# Changing a minibinder against a Peptoniphilus protein

The surface this binder covers is made of strands, neighbouring loops and a little helix. It belongs to the putative Se/S carrier protein-like domain-containing protein from Peptoniphilus, and the sequence shown may be a single domain of it.

Target sequence: MEFVLYTFESTSFAEACKIEVQSHDVDARLVPVFGAIKAGCGLMLKSPFENLEKINEIIEKNDLKIDGIYKATYSIDKGCAFKPPTIEVIK

Starting minibinder, 68 residues: GNYPSRAQAEAYKEMGEEVRQIAVKEIREDPKKKDETLARARKYLKAMGMMDKFINATIKMIKESLNQ

In silico complex, binder last:
């Protein structure tokens, strides 16, 4: 299963982005920033990867501030419970 | 800080609950692997960015669920 992840400089920017994206009926939620991406406490916006282009359009039209964009690929095998996703840099 | 924002607490709660349900199911299906499953769950939560304090709380909740 593939997801797009957006990082932010602050929790306030993350919350603002979530609110705006969700107002367009896009399935998205905030999750803790993965240690593989950034050390420390932070949030990311997570959404199915198919929403990448729609979310980018929303971000651009509303001047939302983001830090980075990543693709997370999760294993679907039953024997892979608790396997961290593979992370790819998009931006 | 050592105190999460409201949004961070909500994200930790959602992730912790997902892991708890999976871990409890796995341990009930194979009780001999309880310690191994808990170790994998802890490593996963750390990799997913959860703070150690909340990881410990999640592990505690898994153990409590197994006693019910």
């Amino acid at each position: 299963m593939e997801f797009v992840l957006y990082t932010f400089e602050s929790t306030s920017f993350a919350e603002a982005c979530k609110i705006e994206v969700q107002s367009h009926d896009v399935d998205a939620r905030l999750v803790p920033v993965f240690g593989a991406i950034k050390a420390g406490c932070g949030l990311m916006l997570k959404s199915p990867f198919e929403n990448l282009e729609k979310i980018n359009e929303i971000i651009e039209k509303n001047d939302l501030k983001i830090d980075g964009i990543y693709k997370a690929t999760y294993s679907i095998d039953k024997g892979c419970a608790f396997k961290p996703p593979t992370i790819e840099v998009i931006k | 800080g050592n105190y999460p924002s409201r949004a961070q607490a909500e994200a930790y709660k959602e992730m912790g609950e997902e892991v708890r349900q999976i871990a409890v199911k796995e341990i009930r299906e194979d009780p001999k692997k309880k310690d191994e499953t808990l170790a994998r769950a802890r490593k996963y939560l750390k990799a997913m960015g959860m703070m150690d304090k909340f990881i410990n709380a999640t592990i505690k909740m898994i153990k409590e669920s197994l006693n019910q």

Every structure and outcome here comes from computation, with nothing measured. Each step changes the working design, meaning the best one so far, and is compared with it. Residues belong to the binder unless identified as the target's.

## Step 1

Q: What binding outcome is expected from E14L and R40K?

A: Binding is likely impaired. Position 14 in helix 1 loses its negative charge, while position 40 in helix 2 stays positive. Neither the start nor this variant can be placed reliably on the target, so contacts cannot explain the loss.

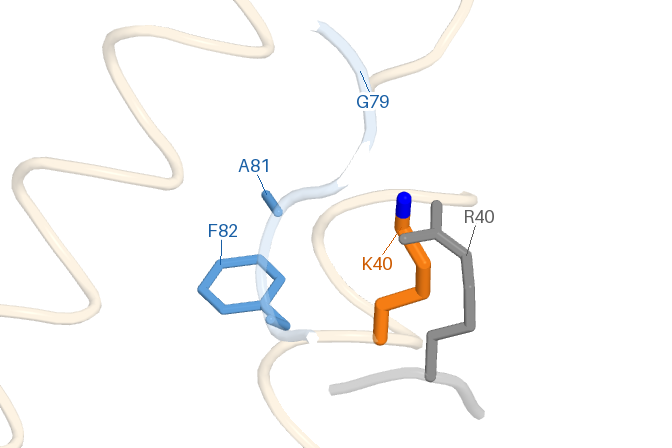
R40K beside target Gly79, Ala81 and Phe82, with the old side chain gray, the new one orange and target residues blue. These views use one predicted model apiece and draw its polar contacts as dashes; only those that persist from model to model count as bonds in the text.

## Step 2

Q: Are I22F and A41V likely to reinforce the interaction?

A: No, it is likely left as is. Both larger hydrophobic side chains, on helices 1 and 2, rest against the target's Phe82, but this brings no net gain and neither is kept.

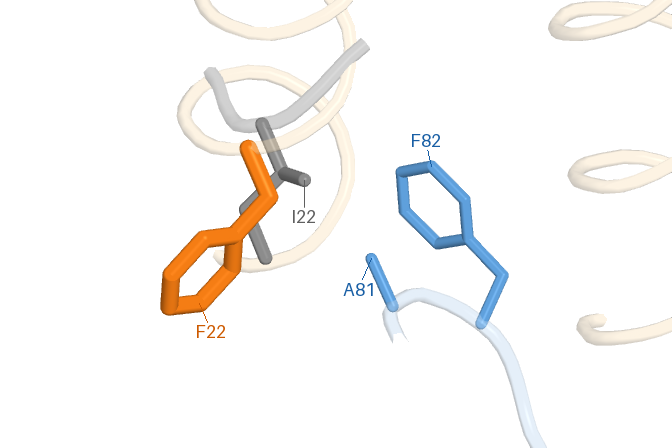
I22F with target Ala81 and Phe82.

## Step 3

Q: What happens to binding with V19A, R40N and Y44L?

A: It likely goes down. All three side chains shrink, and helix 2 loses a positive charge and an aromatic ring. The binder's placement stays uncertain, as does the cause.

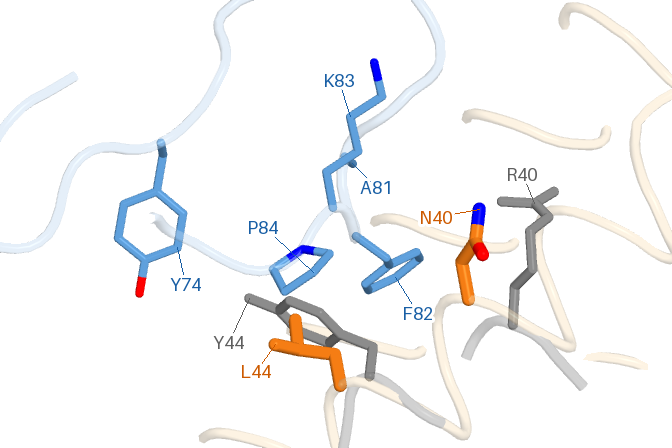
Y44L and R40N with target Tyr74, Ala81, Phe82, Lys83 and Pro84.

## Step 4

Q: Are P4I and K33E expected to enhance or reduce affinity?

A: They are expected to do neither. One loop loses a rigid proline and another has a charge reversed, but neither new residue keeps contact with the target. Both changes are dropped.

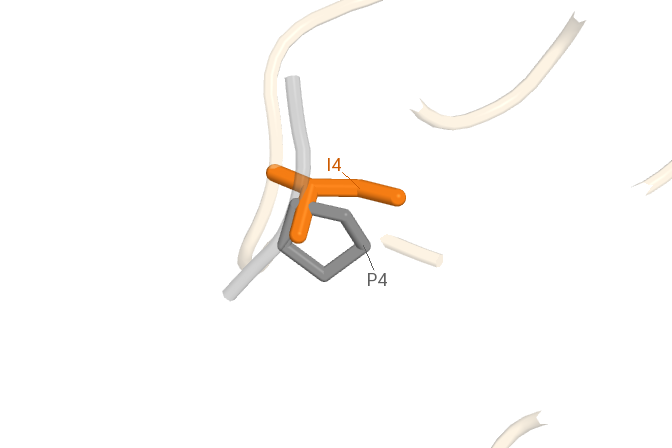
P4I, with no target residue near enough to draw.

## Step 5

Q: Does binding rise after M15Y and E18D?

A: No, it is predicted to fall. Helix 1 trades a flexible methionine for a ring, and an acidic side chain shortens. Without a dependable model of the complex, the reason stays open.

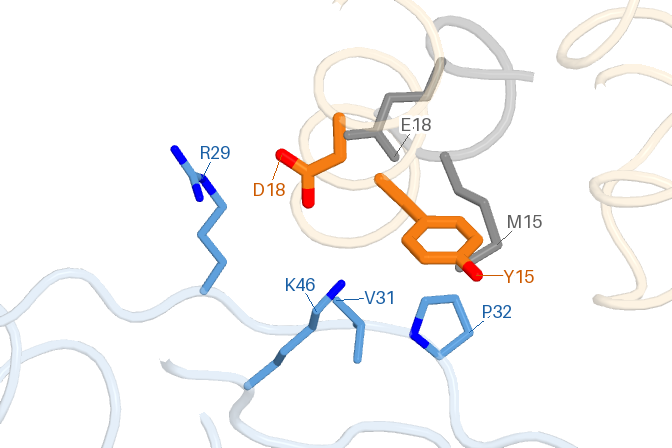
M15Y and E18D with target Arg29, Val31, Pro32 and Lys46.

## Step 6

Q: Are E18D, A23K and Y44R together enhancing, neutral or detrimental?

A: They are predicted to be detrimental. Alongside the shorter acid, long positive side chains replace an alanine and a tyrosine. No reliable placement emerges to explain the result.

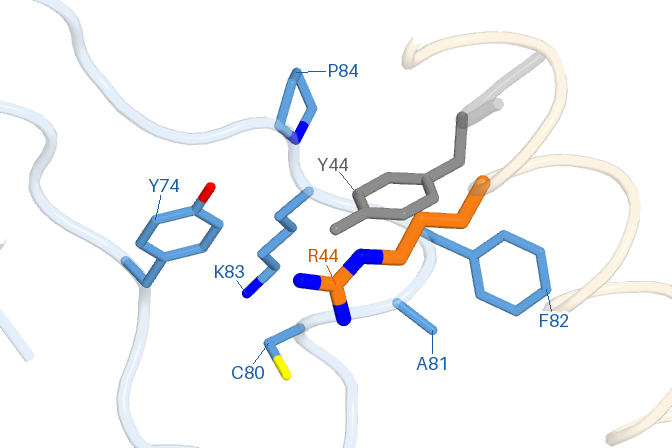
Y44R with target Tyr74 and Cys80 through Pro84.

## Step 7

Q: How is binding expected to compare after A41V, Y44W and A47F?

A: It is likely comparable, so the start remains the working design. Along helix 2, Val41 meets target Phe82, Trp44 lies against target Tyr74 and Phe82 through Pro85, and Phe47 reaches target Phe34 and Pro84. Aromatic rings generally suit such a surface, yet these contacts yield no advantage.

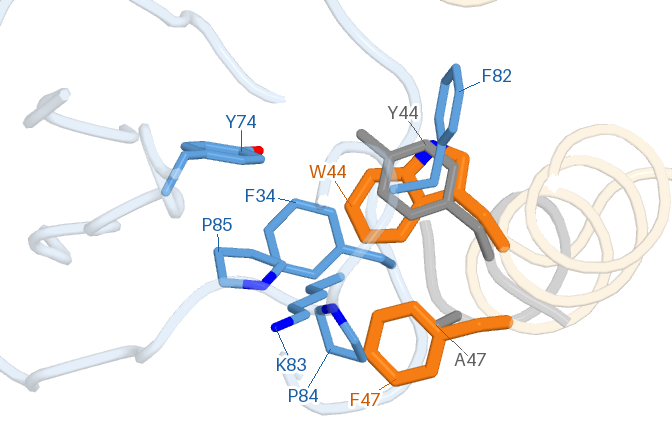
Y44W and A47F with target Phe34, Tyr74 and Phe82 through Pro85.

## Step 8

Q: Is the interaction likely to be reinforced by M15L and I55A?

A: Yes, likely by a large margin, and this becomes the working design. The binder now takes a well-defined position, although Leu15 in helix 1 only grazes target Pro32 and Ala55 in helix 3 has no lasting target contact. The benefit may come through how the helices fit together, and neither change can be credited alone.

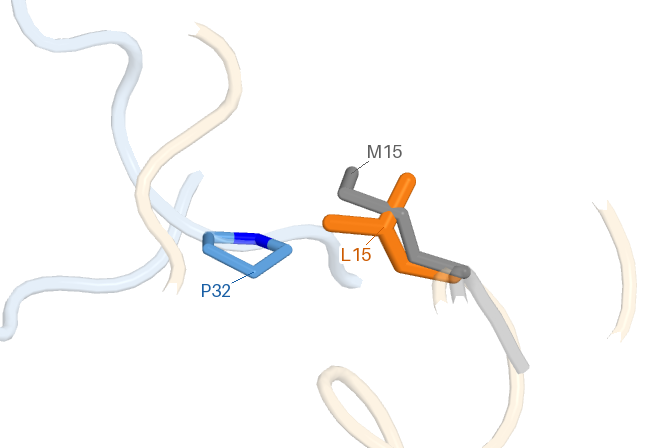
M15L with target Pro32.

## Step 9

Q: What happens to binding in the S5H and A47V variant?

A: It likely goes down. Loop residue Ser5 brushes target Thr11, a contact that histidine loses. Val47 keeps alanine's backbone hydrogen bond with target Gly35 and its contact with target Pro84. These small differences do not clearly explain the decline.

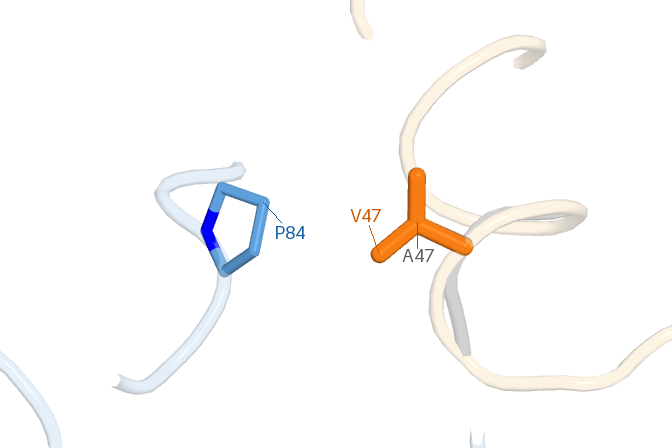
A47V with target Pro84.

## Step 10

Q: Are E14W and E18Y expected to raise or lower affinity?

A: They are expected to lower it greatly. Glu14 and Glu18, a helical turn apart, both form salt bridges with target Arg29. With uncharged rings there, the binder has no dependable position, plausibly because the arginine loses its negative partners.

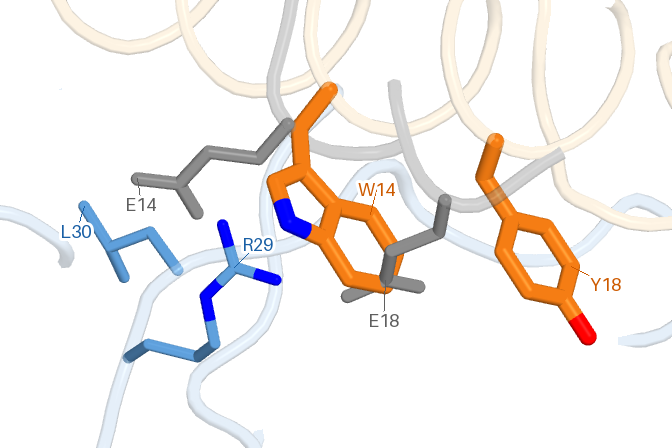
E14W and E18Y with target Arg29 and Leu30.

## Step 11

Q: Does binding increase with T37I and T58V?

A: No, modelled binding falls. Position 37 in helix 2 skims target Phe82 before and after, while position 58 in helix 3 makes no persistent target contact. Both lose a hydroxyl group, but the contacts offer no explanation.

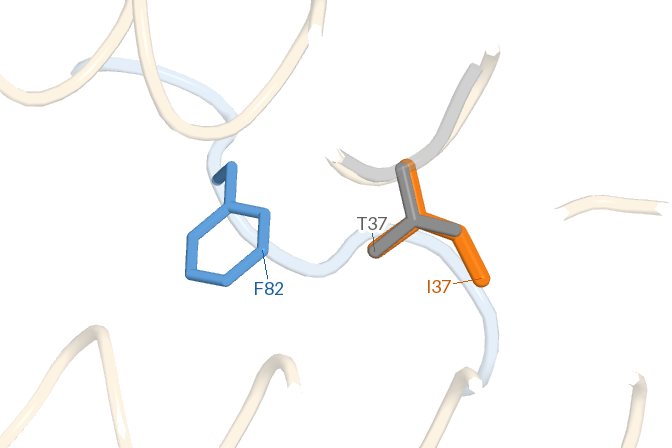
T37I with target Phe82.

## Step 12

Q: Is the effect of V19I, A23L and R40M enhancing, neutral or detrimental?

A: It is computed to be strongly detrimental. Val19, Ala23 and Arg40 cradle target Phe82, and Arg40 also hydrogen bonds to the backbone of target Ala81. The variant cannot be placed reliably. Methionine's side chain cannot donate that bond, and the larger residues at 19 and 23 may crowd the ring.

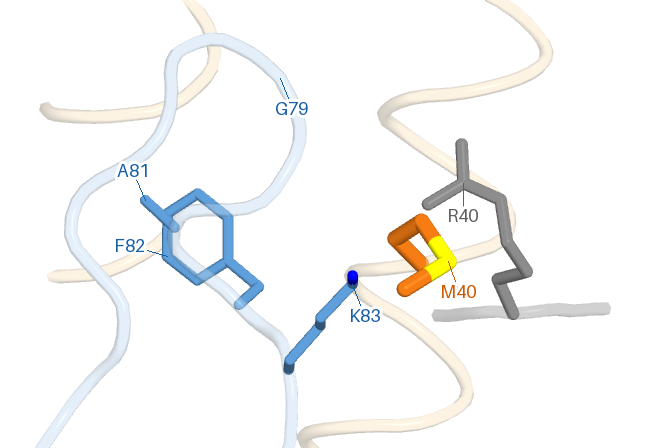
R40M with target Gly79, Ala81, Phe82 and Lys83.

## Step 13

Q: What binding outcome is expected from P4V and S65E?

A: Binding is likely improved, and both changes join the working design. Neither loop position 4 nor helix 3 position 65 holds a target contact before or after. Elsewhere, Gln8 gains a hydrogen bond to the backbone of target Gly42, which suggests an indirect effect.

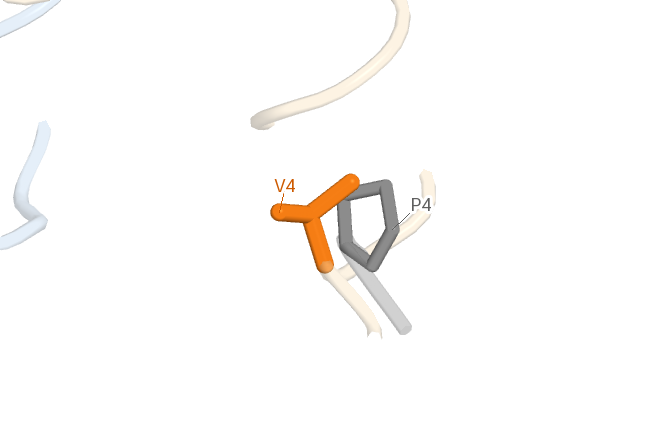
P4V, with no target residue within drawing range.

## Step 14

Q: Are A41V, A47D and M51D likely to strengthen the interaction?

A: No, they likely undermine it severely. In the working design, Ala41 touches target Phe82, Ala47 meets target Gly35 and Pro84, and loop residue Met51 leans on target Cys41. The variant's placement is uncertain. Putting acids against largely nonpolar partners may be costly, though no single change is isolated.

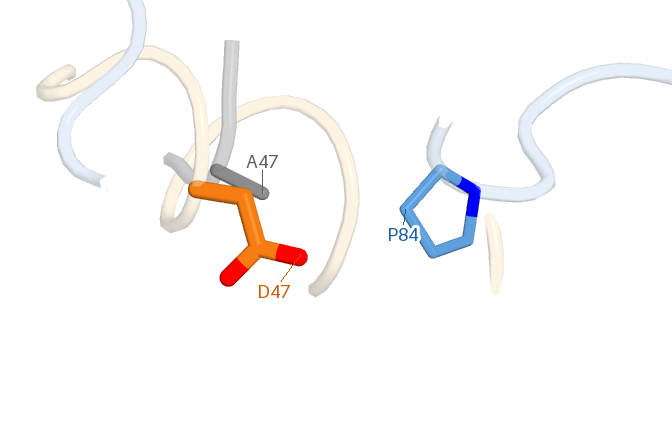
A47D with target Pro84.

## Step 15

Q: What becomes of binding with I22E and A47E?

A: It likely stays put, and neither change is kept. Glu22 retains isoleucine's contact with target Phe82 and also reaches target Ala81. Glu47 still meets target Pro84 and bonds to target Gly35 through its backbone. Glutamate may be long enough to pack with its carbons while leaving its charge in water.

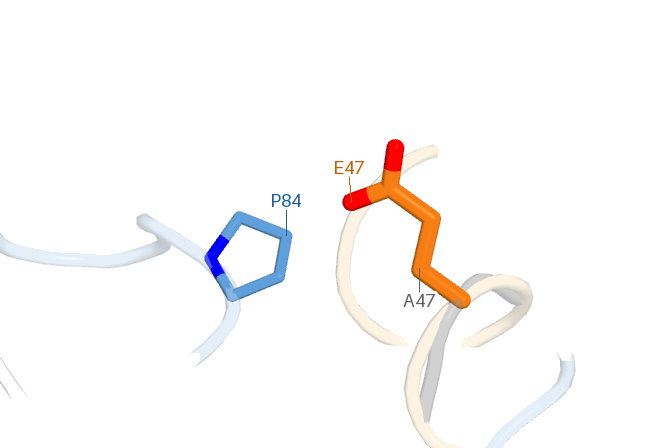
A47E with target Pro84.

## Step 16

Q: Are T37I and M51S expected to enhance or reduce affinity?

A: They are expected to reduce it sharply. Position 37 still just skims target Phe82, but the short, polar Ser51 loses methionine's contact with target Cys41. That loss is a plausible cause, although T37I also appears in the decline at step 11 and may contribute.

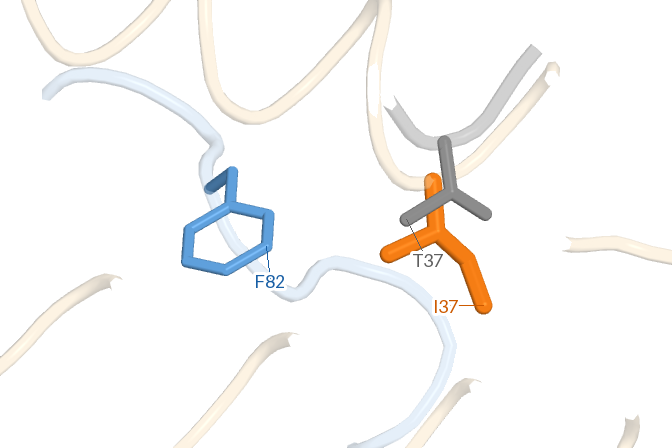
T37I beside target Phe82.

## Step 17

Q: Does binding rise after A11E and Y44F?

A: No, it is predicted to fall steeply. Ala11 nestles against target Val31 and Pro32, while Tyr44 lies along target Phe82, Lys83 and Pro84. The variant has no reliable placement. A larger, charged residue probably fits poorly in alanine's hydrophobic spot, but the lost tyrosine hydroxyl may matter too.

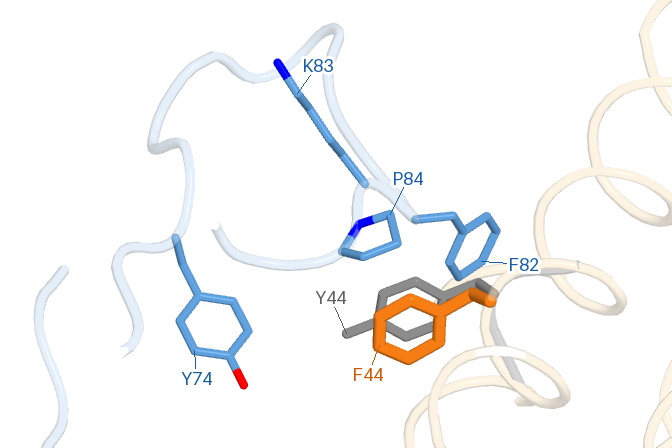
Y44F, laid onto the earlier design's pose, with target Tyr74, Phe82, Lys83 and Pro84.

## Step 18

Q: Are N2P, Q8L and D30N together enhancing, neutral or detrimental?

A: They are predicted to be enhancing, and all three are carried forward. In helix 1, Leu8 gives up glutamine's hydrogen bond to target Gly42, keeps its contact with target Leu43 and adds target Pro32 and Cys41. Leucine plausibly suits this nonpolar patch better. Loop positions 2 and 30 stay off the interface but could contribute indirectly.

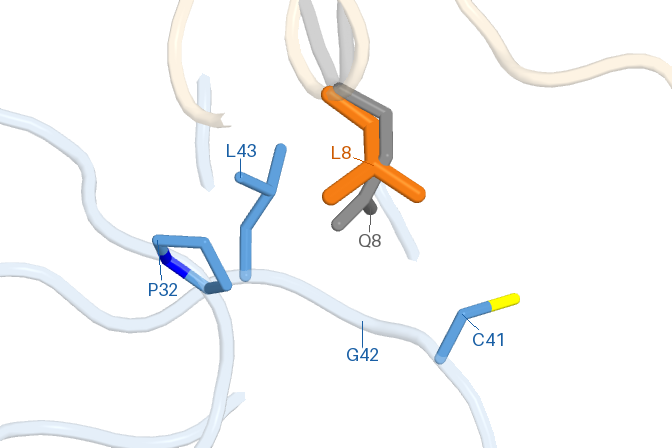
Q8L with target Pro32, Cys41, Gly42 and Leu43.

## Step 19

Q: How is binding expected to compare after L8F and E14I?

A: It is likely much impaired. Phe8 keeps target Cys41 and Leu43 and gains target Thr11 and Gly42, but loses target Pro32. Val4 also reaches that threonine. Ile14 merely brushes target Arg29, where glutamate forms a salt bridge. As in step 10, lost charge pairing is a plausible cause, though the ring at 8 may share responsibility.

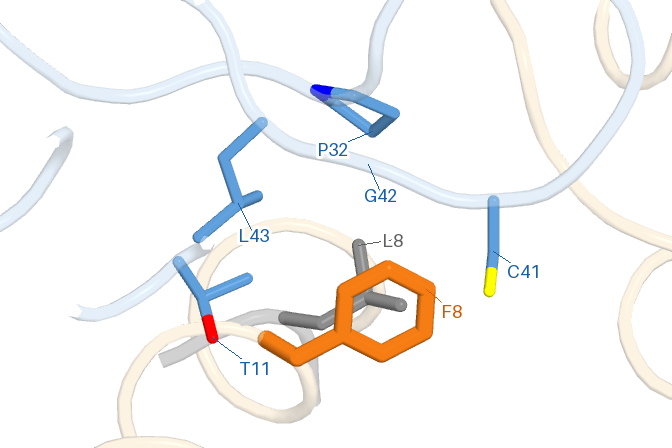
L8F with target Thr11, Pro32, Cys41, Gly42 and Leu43.

## What this target wants

The best design comes from step 18 and is predicted to bind far better than the start, with a confidently modelled interface. It carries N2P, P4V, Q8L, M15L, D30N, I55A and S65E.

Final sequence: GPYVSRALAEAYKELGEEVRQIAVKEIRENPKKKDETLARARKYLKAMGMMDKFANATIKMIKEELNQ

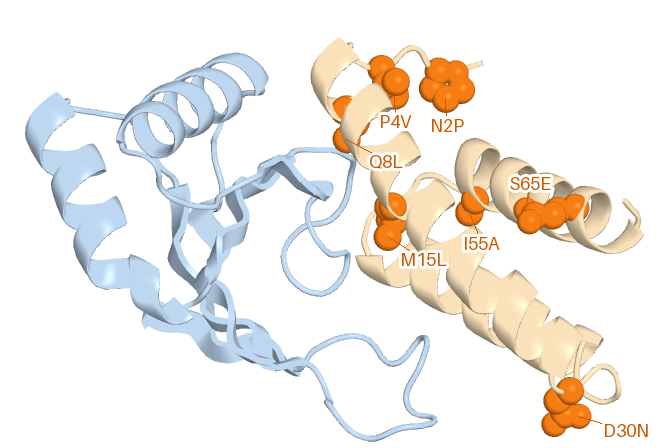
The final complex, with the target pale blue, the binder pale orange and side chains that differ from the start as orange spheres.

The predictions favor an interface carried by helices 1 and 2. Val19, Ile22, Ala23, Arg40, Ala41 and Tyr44 enclose target Phe82, with Arg40 also donating a hydrogen bond to the backbone of target Ala81. The ring of Tyr44 extends along target Lys83 and Pro84, and the hydrophobic Met48 covers target Phe34, Tyr74 and Pro85. Ala47 bonds to target Gly35 through its backbone, a link that survives with valine or glutamate.

Along helix 1, they favor an aliphatic Leu8 against target Pro32, Cys41 and Leu43, a small Ala11 against target Val31 and Pro32, and an acidic Glu14 opposite target Arg29. Ala7 meets target Glu15, and Tyr12 adds to the packing on target Pro32.

They disfavor variants that remove the acid at 14, put a charge at 11, replace Arg40, or swap Met51 for a short polar residue, although Met51 is not among the final design's main contacts. Extra bulk around target Phe82 brings no predicted gain. Because every step combines changes, each of these single-position preferences remains an inference.